Scientist: The target is bacterial CcgAII: MTTQTLEQTLEDFRRQCESFARKQQPRCGLIYELYQRRLSADIDGYLAGVPAEYREELIAVARREFDYLTQDEIAEEIRQDRENDYCSHGIERNCCPLGCGDLDDY

The starting antibody Fv, numbered sequentially along each chain, is: VH: QVQLVQSGAEVKKPGASVKVSCKAFGYTSGLRGVHWVRQAPGQGLEWVGWIIMKVGLTNYAQKFQGRVTMTRDTSISTAYMELSRLRSDDTAVYYCARQGYKILNFDIWGQGTMVTVSS VL: DIQMTQSPSSVSASVGDRVTIACRASESLGIFLNWYQQRPGKAPQLLIYAISVRQSGVPSRFSGSGSGTDFTLTINSLQPEDFATYYCQQAQDDSLTFGGGTKLEIK

Structure prediction before any mutation:
């Protein structure tokens, strides 16, 4: 099996995360939360292929240096937005100019 | 509350460069995107570009492409804008502004930095 | 770039008046239209975002409306502190263009 050190694994991971960030930045219309969620999804794909023994340390770097969120954290953020009556456009539902608050009348 | 404090006024000659700083104070973990907007005397607002603080990636308005460089130092929560090959029509107040949550807007502004370009 | 046109360029009004400022975009903006207030000698401040959502601390006399390419800022019952220049701004694309501004002067 590979004997790649934690230090080398971290360096490879940082380079890959920088590549993911460079890919996602122009695709998100300057909306930071969309960029963050898409970047985090790319990072999840990479993490699936790394040895489990390194995964916790890689996640720590991803959080600190790339604002990474897990799928569970993203789901909780979405749940909290619904509880605070935010629509899918990121605005309080009854304030949304597209009438998202009116859609709950069904 | 987050505050953005910019460096002091600059007087430059044509052809020179200027570098303006924008330091965040307060709850800085919410400082994600920093934008730069300028305003020539008696004129309106003009977007210059922005930087993602954590990764340093930038996007510049087409008018400034090739003359502006935006950088940051995350250890001191500071963004920088450098404008090169200055002309007299670059005379303006330069503002930094924080990108707002979810919907793109500028919800906190620095006090502005006057840059005067004259012979 | 999406062009933004504000009208009028200036307006004089009295305390208590209702003032309406128009903003027109060259392309549809969806919800990505913001308004800023700039008092003389000060930095701009966010007033309204997403067409009609007031920023925290903004008095209810300020309202925004519109859709597509045509947008309006309304100030009901004008107060002396409302003397300022107002800018619309599109955030639909990455050019982030501002309107030319409307200077509100108190008569």
């Amino acid at each position: 099996m590979t004997t790649q050190t934690l230090e080398q694994t971290l360096e490879d991971f940082r380079r890959q995360c920088e590549s993911f960030a460079r890919k996602q930045q122009p695709r998100c219309g300057l909306i930071y939360e969309l960029y963050q969620r898409r970047l985090s999804a790319d990072i999840d794909g990479y993490l699936a292929g790394v040895p489990a023994e390194y995964r916790e340390e890689l996640i720590a770097v991803a959080r600190r240096e790339f604002d990474y969120l897990t799928q569970d954290e993203i789901a909780e953020e979405i749940r909290q937005d619904r509880e605070n009556d935010y629509c899918s456009h990121g605005i309080e539902r009854n304030c949304c100019p597209l009438g998202c608050g009116d859609l709950d009348d069904y | 509350q987050v505050q953005l404090v910019q460096s002091g006024a600059e007087v430059k000659k044509p052809g020179a460069s200027v570098k303006v700083s924008c330091k965040a104070f307060g709850y800085t973990s919410g400082l994600r995107g920093v934008h730069w907007v300028r305003q020539a005397p008696g004129q309106g607002l003009e977007w210059v570009g922005w930087i993602i603080m954590k990764v340093g990636l930038t996007n510049y308005a087409q008018k400034f492409q090739g003359r502006v460089t935006m950088t940051r130092d995350t250890s001191i929560s500071t963004a920088y804008m450098e404008l090169s090959r200055l002309r007299s029509d670059d005379t303006a107040v330069y503002y930094c502004a924080r990108q707002g949550y979810k919907i793109l807007n500028f919800d906190i502004w620095g006090q502005g930095t006057m840059v005067t370009v004259s012979s | 770039d999406i062009q933004m046109t504000q009208s009028p360029s200036s307006v004089s009004a009295s305390v208590g008046d209702r003032v309406t400022i128009a903003c027109r975009a060259s392309e549809s903006l969806g919800i990505f239209l913001n308004w800023y207030q700039q008092r003389p000698g000060k930095a701009p401040q966010l007033l309204i975002y997403a067409i009609s959502v007031r920023q925290s601390g903004v008095p209810s006399r300020f309202s925004g409306s519109g859709s597509g390419t045509d947008f309006t800022l309304t100030i009901n019952s004008l107060q002396p502190e409302d003397f300022a220049t107002y800018y619309c701004q599109q955030a639909q694309d990455d050019s982030l263009t501002f309107g030319g501004g409307t200077k509100l002067e108190i008569k």

Every structure and outcome here is a computed estimate, not a measurement.

The first step changes heavy tyrosine 101 to proline, light aspartate 93 to glycine and light aspartate 94 to asparagine. The tyrosine rests against target Glu33, light Asp94 meets target Leu30, and light Asp93 has no stable contact. What happens?

Colleague: Computed binding goes up, making this the baseline. The proline and glycine only graze target Glu33 and Leu30, respectively, while the asparagine settles against target Pro26. No single mutation can take the credit.

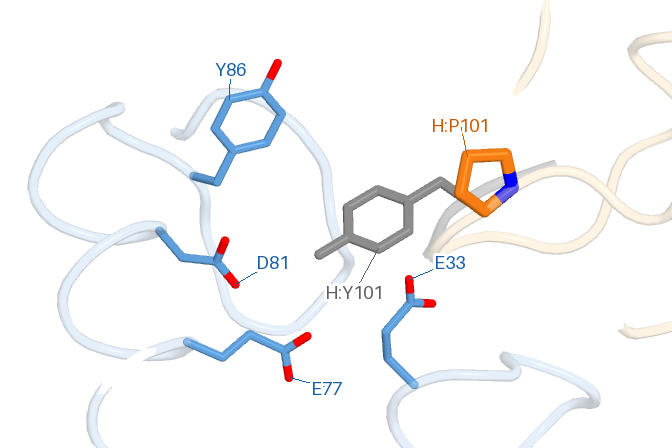
Heavy tyrosine 101 (gray) to proline (orange), with target Glu33, Glu77, Asp81 and Tyr86 (blue). Dashes in these pictures mark polar contacts in a single prediction; the text goes by what most predictions agree on, which may be fewer bonds.

Scientist: And heavy arginine 32 to isoleucine? This CDR-H1 arginine lies against target Tyr32 and forms a salt bridge with target Glu33.

Colleague: That is a poorer predicted binder, so arginine stays. Isoleucine still meets the tyrosine but cannot pair with a charge. Heavy Lys102 bridges to target Glu33 instead, apparently without compensating.

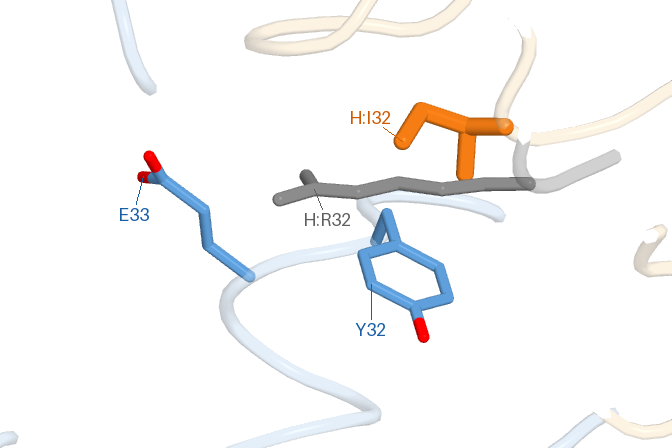
Heavy arginine 32 to isoleucine, with target Tyr32 and Glu33.

Scientist: What about light serine 95 to threonine, in CDR-L3? The serine has no lasting target contact.

Colleague: It is predicted to be advantageous and joins the baseline. Threonine brushes target Leu30, and light Asn94 gains a hydrogen bond to the backbone of target Pro26. The branched side chain may steady the loop.

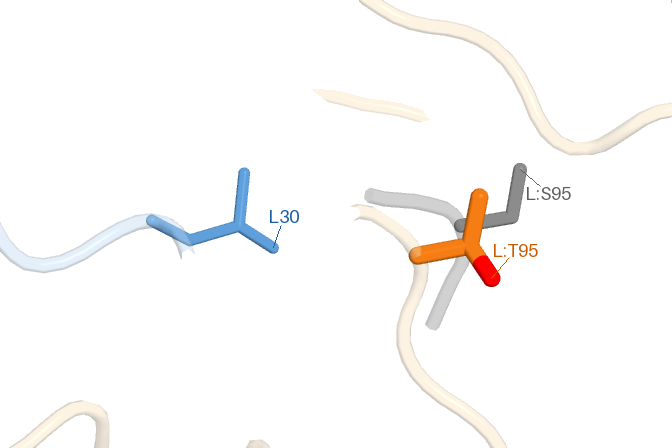
Light serine 95 to threonine, with target Leu30.

Scientist: Next come heavy isoleucine 52 to methionine, light alanine 50 to leucine and light asparagine 94 to proline. On the target, the isoleucine contacts Gln25 and Tyr35, the alanine Ile91, and the asparagine Pro26.

Colleague: Computed binding goes down sharply, and none is kept. Those packing contacts survive, and leucine adds target Pro97, but proline cannot donate asparagine's hydrogen bond. That may contribute, though the step doesn't isolate it.

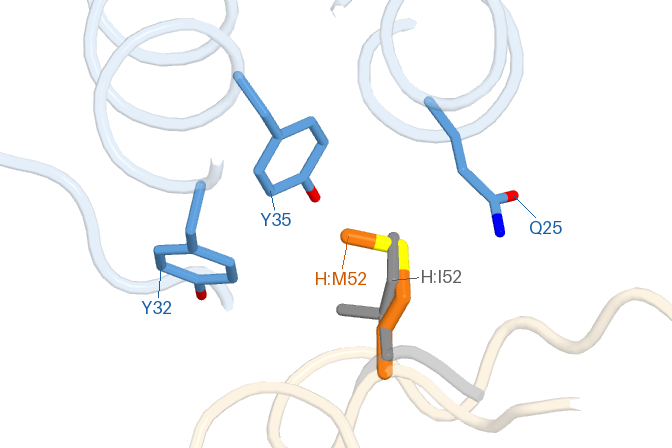
Heavy isoleucine 52 to methionine, with target Gln25, Tyr32 and Tyr35.

Scientist: How about heavy isoleucine 103 to proline, light isoleucine 31 to leucine and light asparagine 94 to aspartate? The first touches target Ile91, the second target His89, Pro97 and Leu98, and the third target Pro26.

Colleague: The combination is inferior by the score and is dropped. Proline merely skims target Gly90, leucine loses target His89, and aspartate loses the hydrogen bond to target Pro26. Any of these could matter.

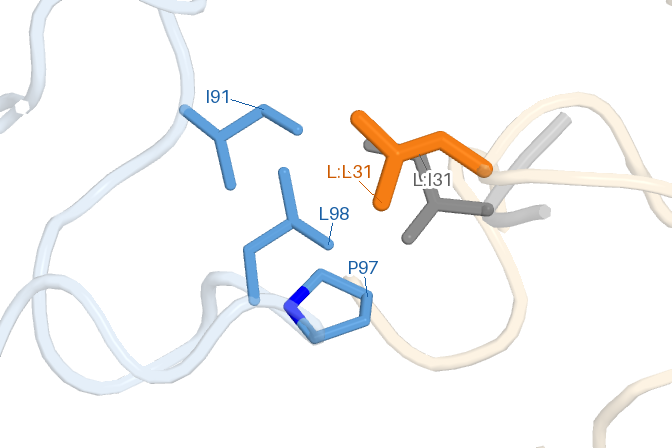
Light isoleucine 31 to leucine, with the old binder overlaid on the new pose near target Ile91, Pro97 and Leu98.

Scientist: Heavy tryptophan 50 to leucine? This CDR-H2 ring lies against target Gln25 and Leu30.

Colleague: That is expected to hurt, so tryptophan remains. Leucine hardly reaches target Gln25 and loses Leu30, and several polar contacts elsewhere disappear. The broad ring probably fills space that leucine cannot.

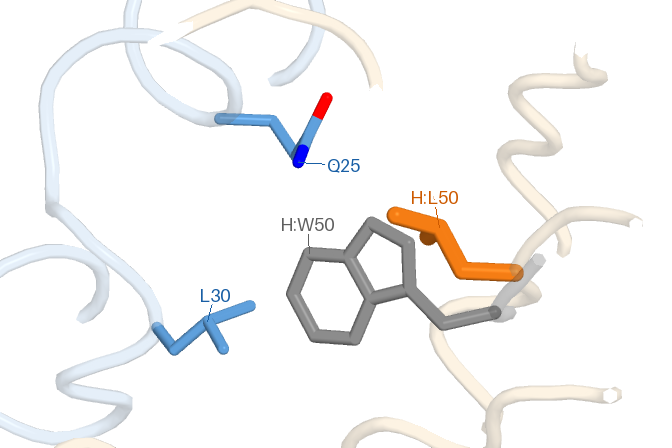
Heavy tryptophan 50 to leucine, with target Gln25 and Leu30.

Scientist: In the same loop, what of heavy lysine 54 to asparagine? The lysine forms a salt bridge with target Asp67.

Colleague: It gives a much poorer predicted binder, and the baseline stands. Asparagine only brushes target Tyr32, Glu65, Phe66 and Asp67. This acidic patch seems to need lysine's reach and positive charge.

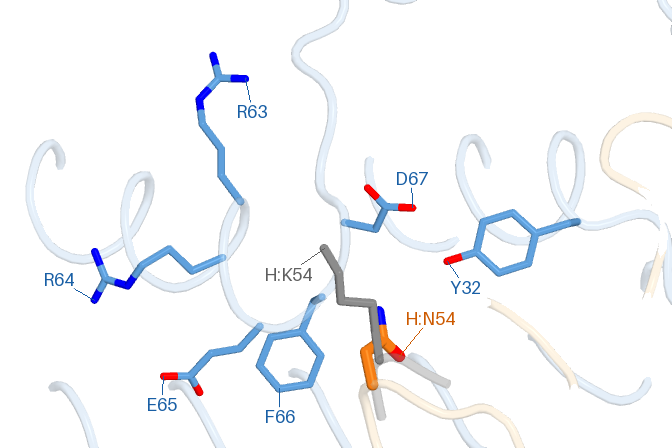
Heavy lysine 54 to asparagine, with target Tyr32 and Arg63 through Asp67.

Scientist: And light asparagine 94 to leucine, alone? The asparagine sits against target Pro26 and hydrogen-bonds to its backbone.

Colleague: It is predicted to be very damaging, so asparagine stays. Leucine keeps the packing, but its side chain cannot hydrogen-bond, a likely cause. Heavy Arg32 also loses its salt bridge.

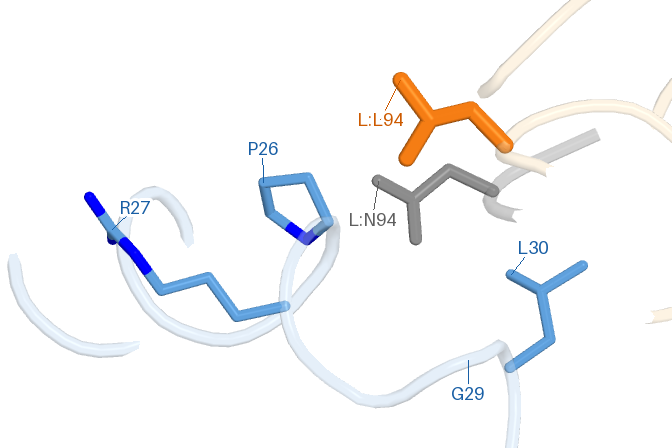
Light asparagine 94 to leucine, with target Pro26, Arg27, Gly29 and Leu30.

Scientist: What about heavy arginine 32 to serine, where arginine engages target Tyr32 and Glu33?

Colleague: Computed binding goes down steeply, and the mutation is discarded. Like isoleucine, serine keeps the tyrosine contact but loses the salt bridge, again suggesting that the charge matters.

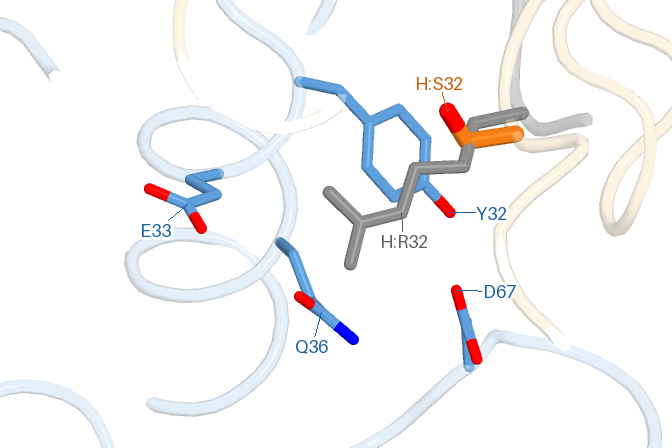
Heavy arginine 32 to serine, with target Tyr32, Glu33, Gln36 and Asp67.

Scientist: Light serine 52 to alanine? This CDR-L2 serine just grazes target Cys95 and Pro97.

Colleague: The result is inferior by the score, so serine remains. Alanine has no stable target contact, and contacts elsewhere rearrange. Such a faint original touch doesn't clearly explain the loss.

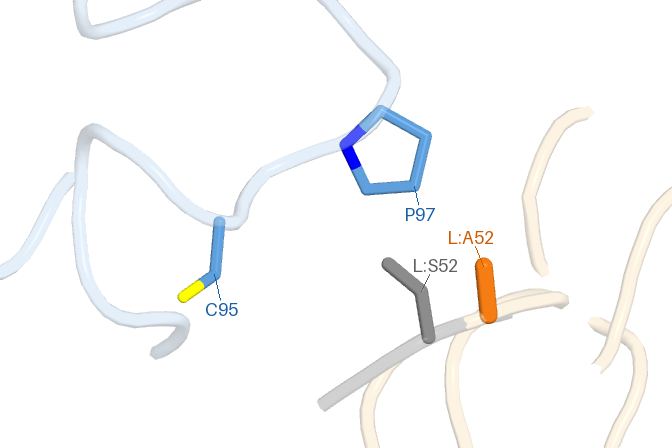
Light serine 52 to alanine, with target Cys95 and Pro97.

Scientist: Now take heavy arginine 32 to isoleucine, heavy proline 101 to lysine and light isoleucine 51 to alanine. The arginine holds target Tyr32 and Glu33, the proline skims that glutamate, and light Ile51 has no steady partner.

Colleague: Together they are expected to hurt badly, and none carries forward. The binder shifts and the arginine's salt bridge is gone. Lysine only brushes target Tyr32, Glu33 and Gln36, and alanine finds no partner. The arginine mutation is unfavorable alone, so it probably contributes.

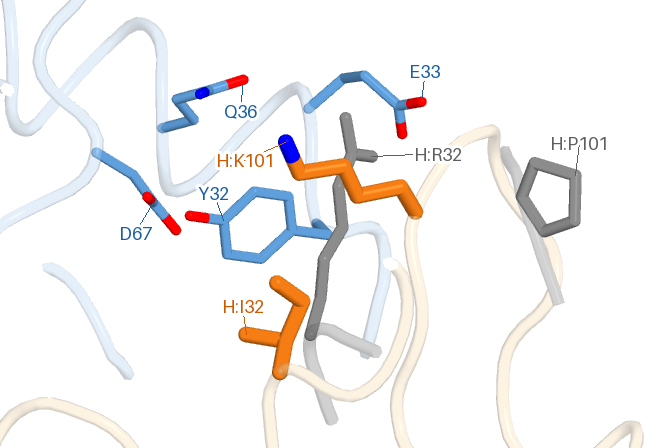
Heavy arginine 32 to isoleucine and heavy proline 101 to lysine, with target Tyr32, Glu33, Gln36 and Asp67.

Scientist: What about heavy leucine 57 to phenylalanine, light phenylalanine 32 to tyrosine and light asparagine 94 to leucine? On the target, the first contacts Ala21, Arg22 and Gln25, the second Ile31, and the third Pro26.

Colleague: This is a far poorer predicted binder, leaving the baseline unchanged. Heavy Phe57 trades target Gln25 for Glu18, while both new light residues make only glancing contact. Light Leu94 is very damaging alone in the predictions and could explain much of this.

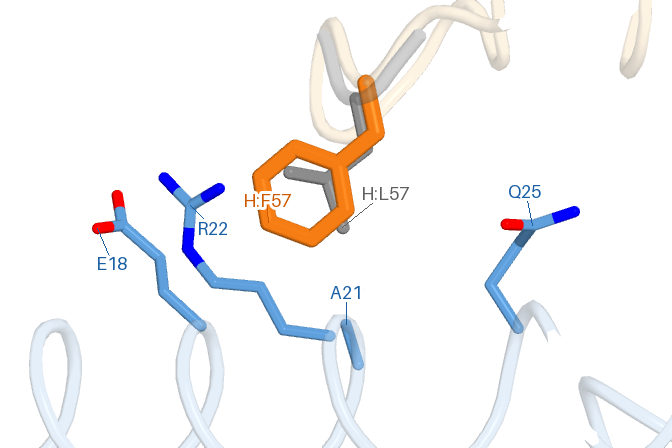
Heavy leucine 57 to phenylalanine, with target Glu18, Ala21, Arg22 and Gln25.

Scientist: And light asparagine 94 to glycine, at that same contact with target Pro26?

Colleague: Computed binding goes down, though less than with leucine, and asparagine is retained. Glycine scarcely meets the proline and lacks the hydrogen bond, which again points to the amide's value.

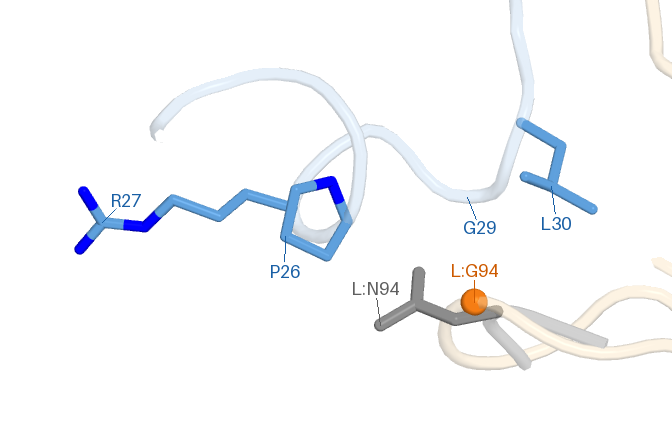
Light asparagine 94 to glycine, with target Pro26, Arg27, Gly29 and Leu30.

Scientist: Light isoleucine 31 to asparagine? This CDR-L1 isoleucine rests against target His89, Pro97 and Leu98.

Colleague: That is a better predicted binder and becomes the baseline. Asparagine only grazes target Ile91, but the binder repositions. Heavy Asn59 gains a hydrogen bond to target Gln25, and heavy Lys54 and Lys102 gain packing against target Glu65 and Tyr86, respectively. These gains may outweigh the packing lost.

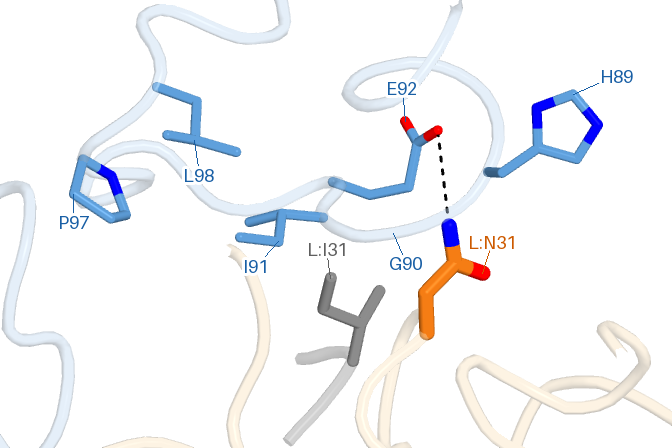
Light isoleucine 31 to asparagine, with target His89 through Glu92, Pro97 and Leu98.

Scientist: How does heavy valine 55 to isoleucine fare? The valine, in CDR-H2, leans on target Phe66.

Colleague: It is predicted to be damaging, so valine stays. Isoleucine keeps that contact and adds target Glu18, while light Tyr49 gains a hydrogen bond to target Glu92. The contacts don't explain the decline.

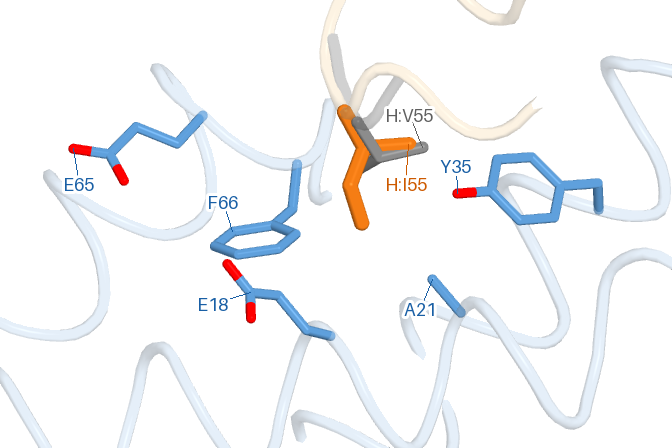
Heavy valine 55 to isoleucine, with target Glu18, Ala21, Tyr35, Glu65 and Phe66.

Scientist: What does heavy arginine 32 to isoleucine do on this baseline? The arginine still engages target Tyr32 and Glu33.

Colleague: It is far inferior by the score and is rejected. The complex cannot be modelled reliably, so the new contacts are unknown, though losing the salt bridge is a plausible cause.

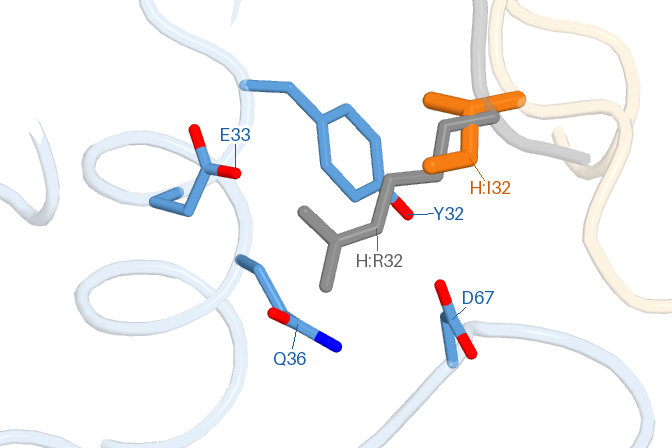
Heavy arginine 32 to isoleucine, with target Tyr32, Glu33, Gln36 and Asp67.

Scientist: Which design is best overall?

Colleague: The one carrying heavy Pro101 and light Asn31, Gly93, Asn94 and Thr95. It is a far better predicted binder than the start, with a confidently modelled interface: VH: QVQLVQSGAEVKKPGASVKVSCKAFGYTSGLRGVHWVRQAPGQGLEWVGWIIMKVGLTNYAQKFQGRVTMTRDTSISTAYMELSRLRSDDTAVYYCARQGPKILNFDIWGQGTMVTVSS VL: DIQMTQSPSSVSASVGDRVTIACRASESLGNFLNWYQQRPGKAPQLLIYAISVRQSGVPSRFSGSGSGTDFTLTINSLQPEDFATYYCQQAQGNTLTFGGGTKLEIK

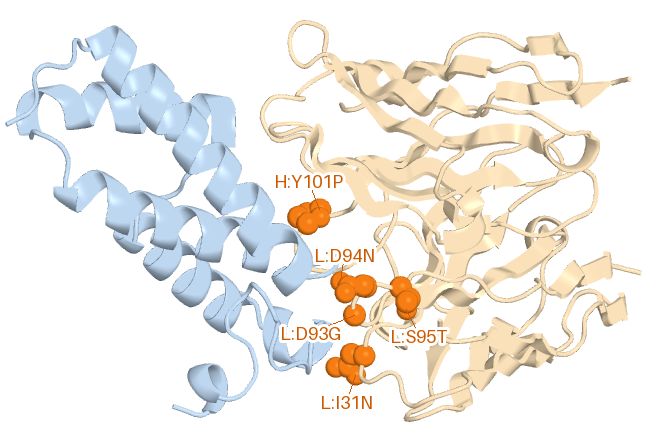
The final complex, with the target pale blue, the binder pale orange and the mutated side chains as orange spheres.

Scientist: So what does this target want from a binder?

Colleague: The predictions favor long, positive side chains facing its acidic residues: heavy Arg32 at target Glu33 and heavy Lys54 at target Asp67. Heavy Lys102 pairs similarly with target Asp81, though no step tests it.

They also favor hydrophobic cover for target Leu30, from the large ring of heavy Trp50 alongside heavy Leu104 and light Leu96. Heavy Ile52, Val55 and Leu57 add aliphatic packing against the target's helices, with valine preferred over isoleucine at 55.

In the light chain, they favor asparagine at 94, which finally hydrogen-bonds to the backbone of target Gly29, along with threonine at 95 and asparagine at 31.

They argue against neutralizing heavy 32 or 54, shrinking heavy 50, or removing the amide at light 94 or the hydroxyl at light 52. Extra contacts alone do not ensure better computed binding.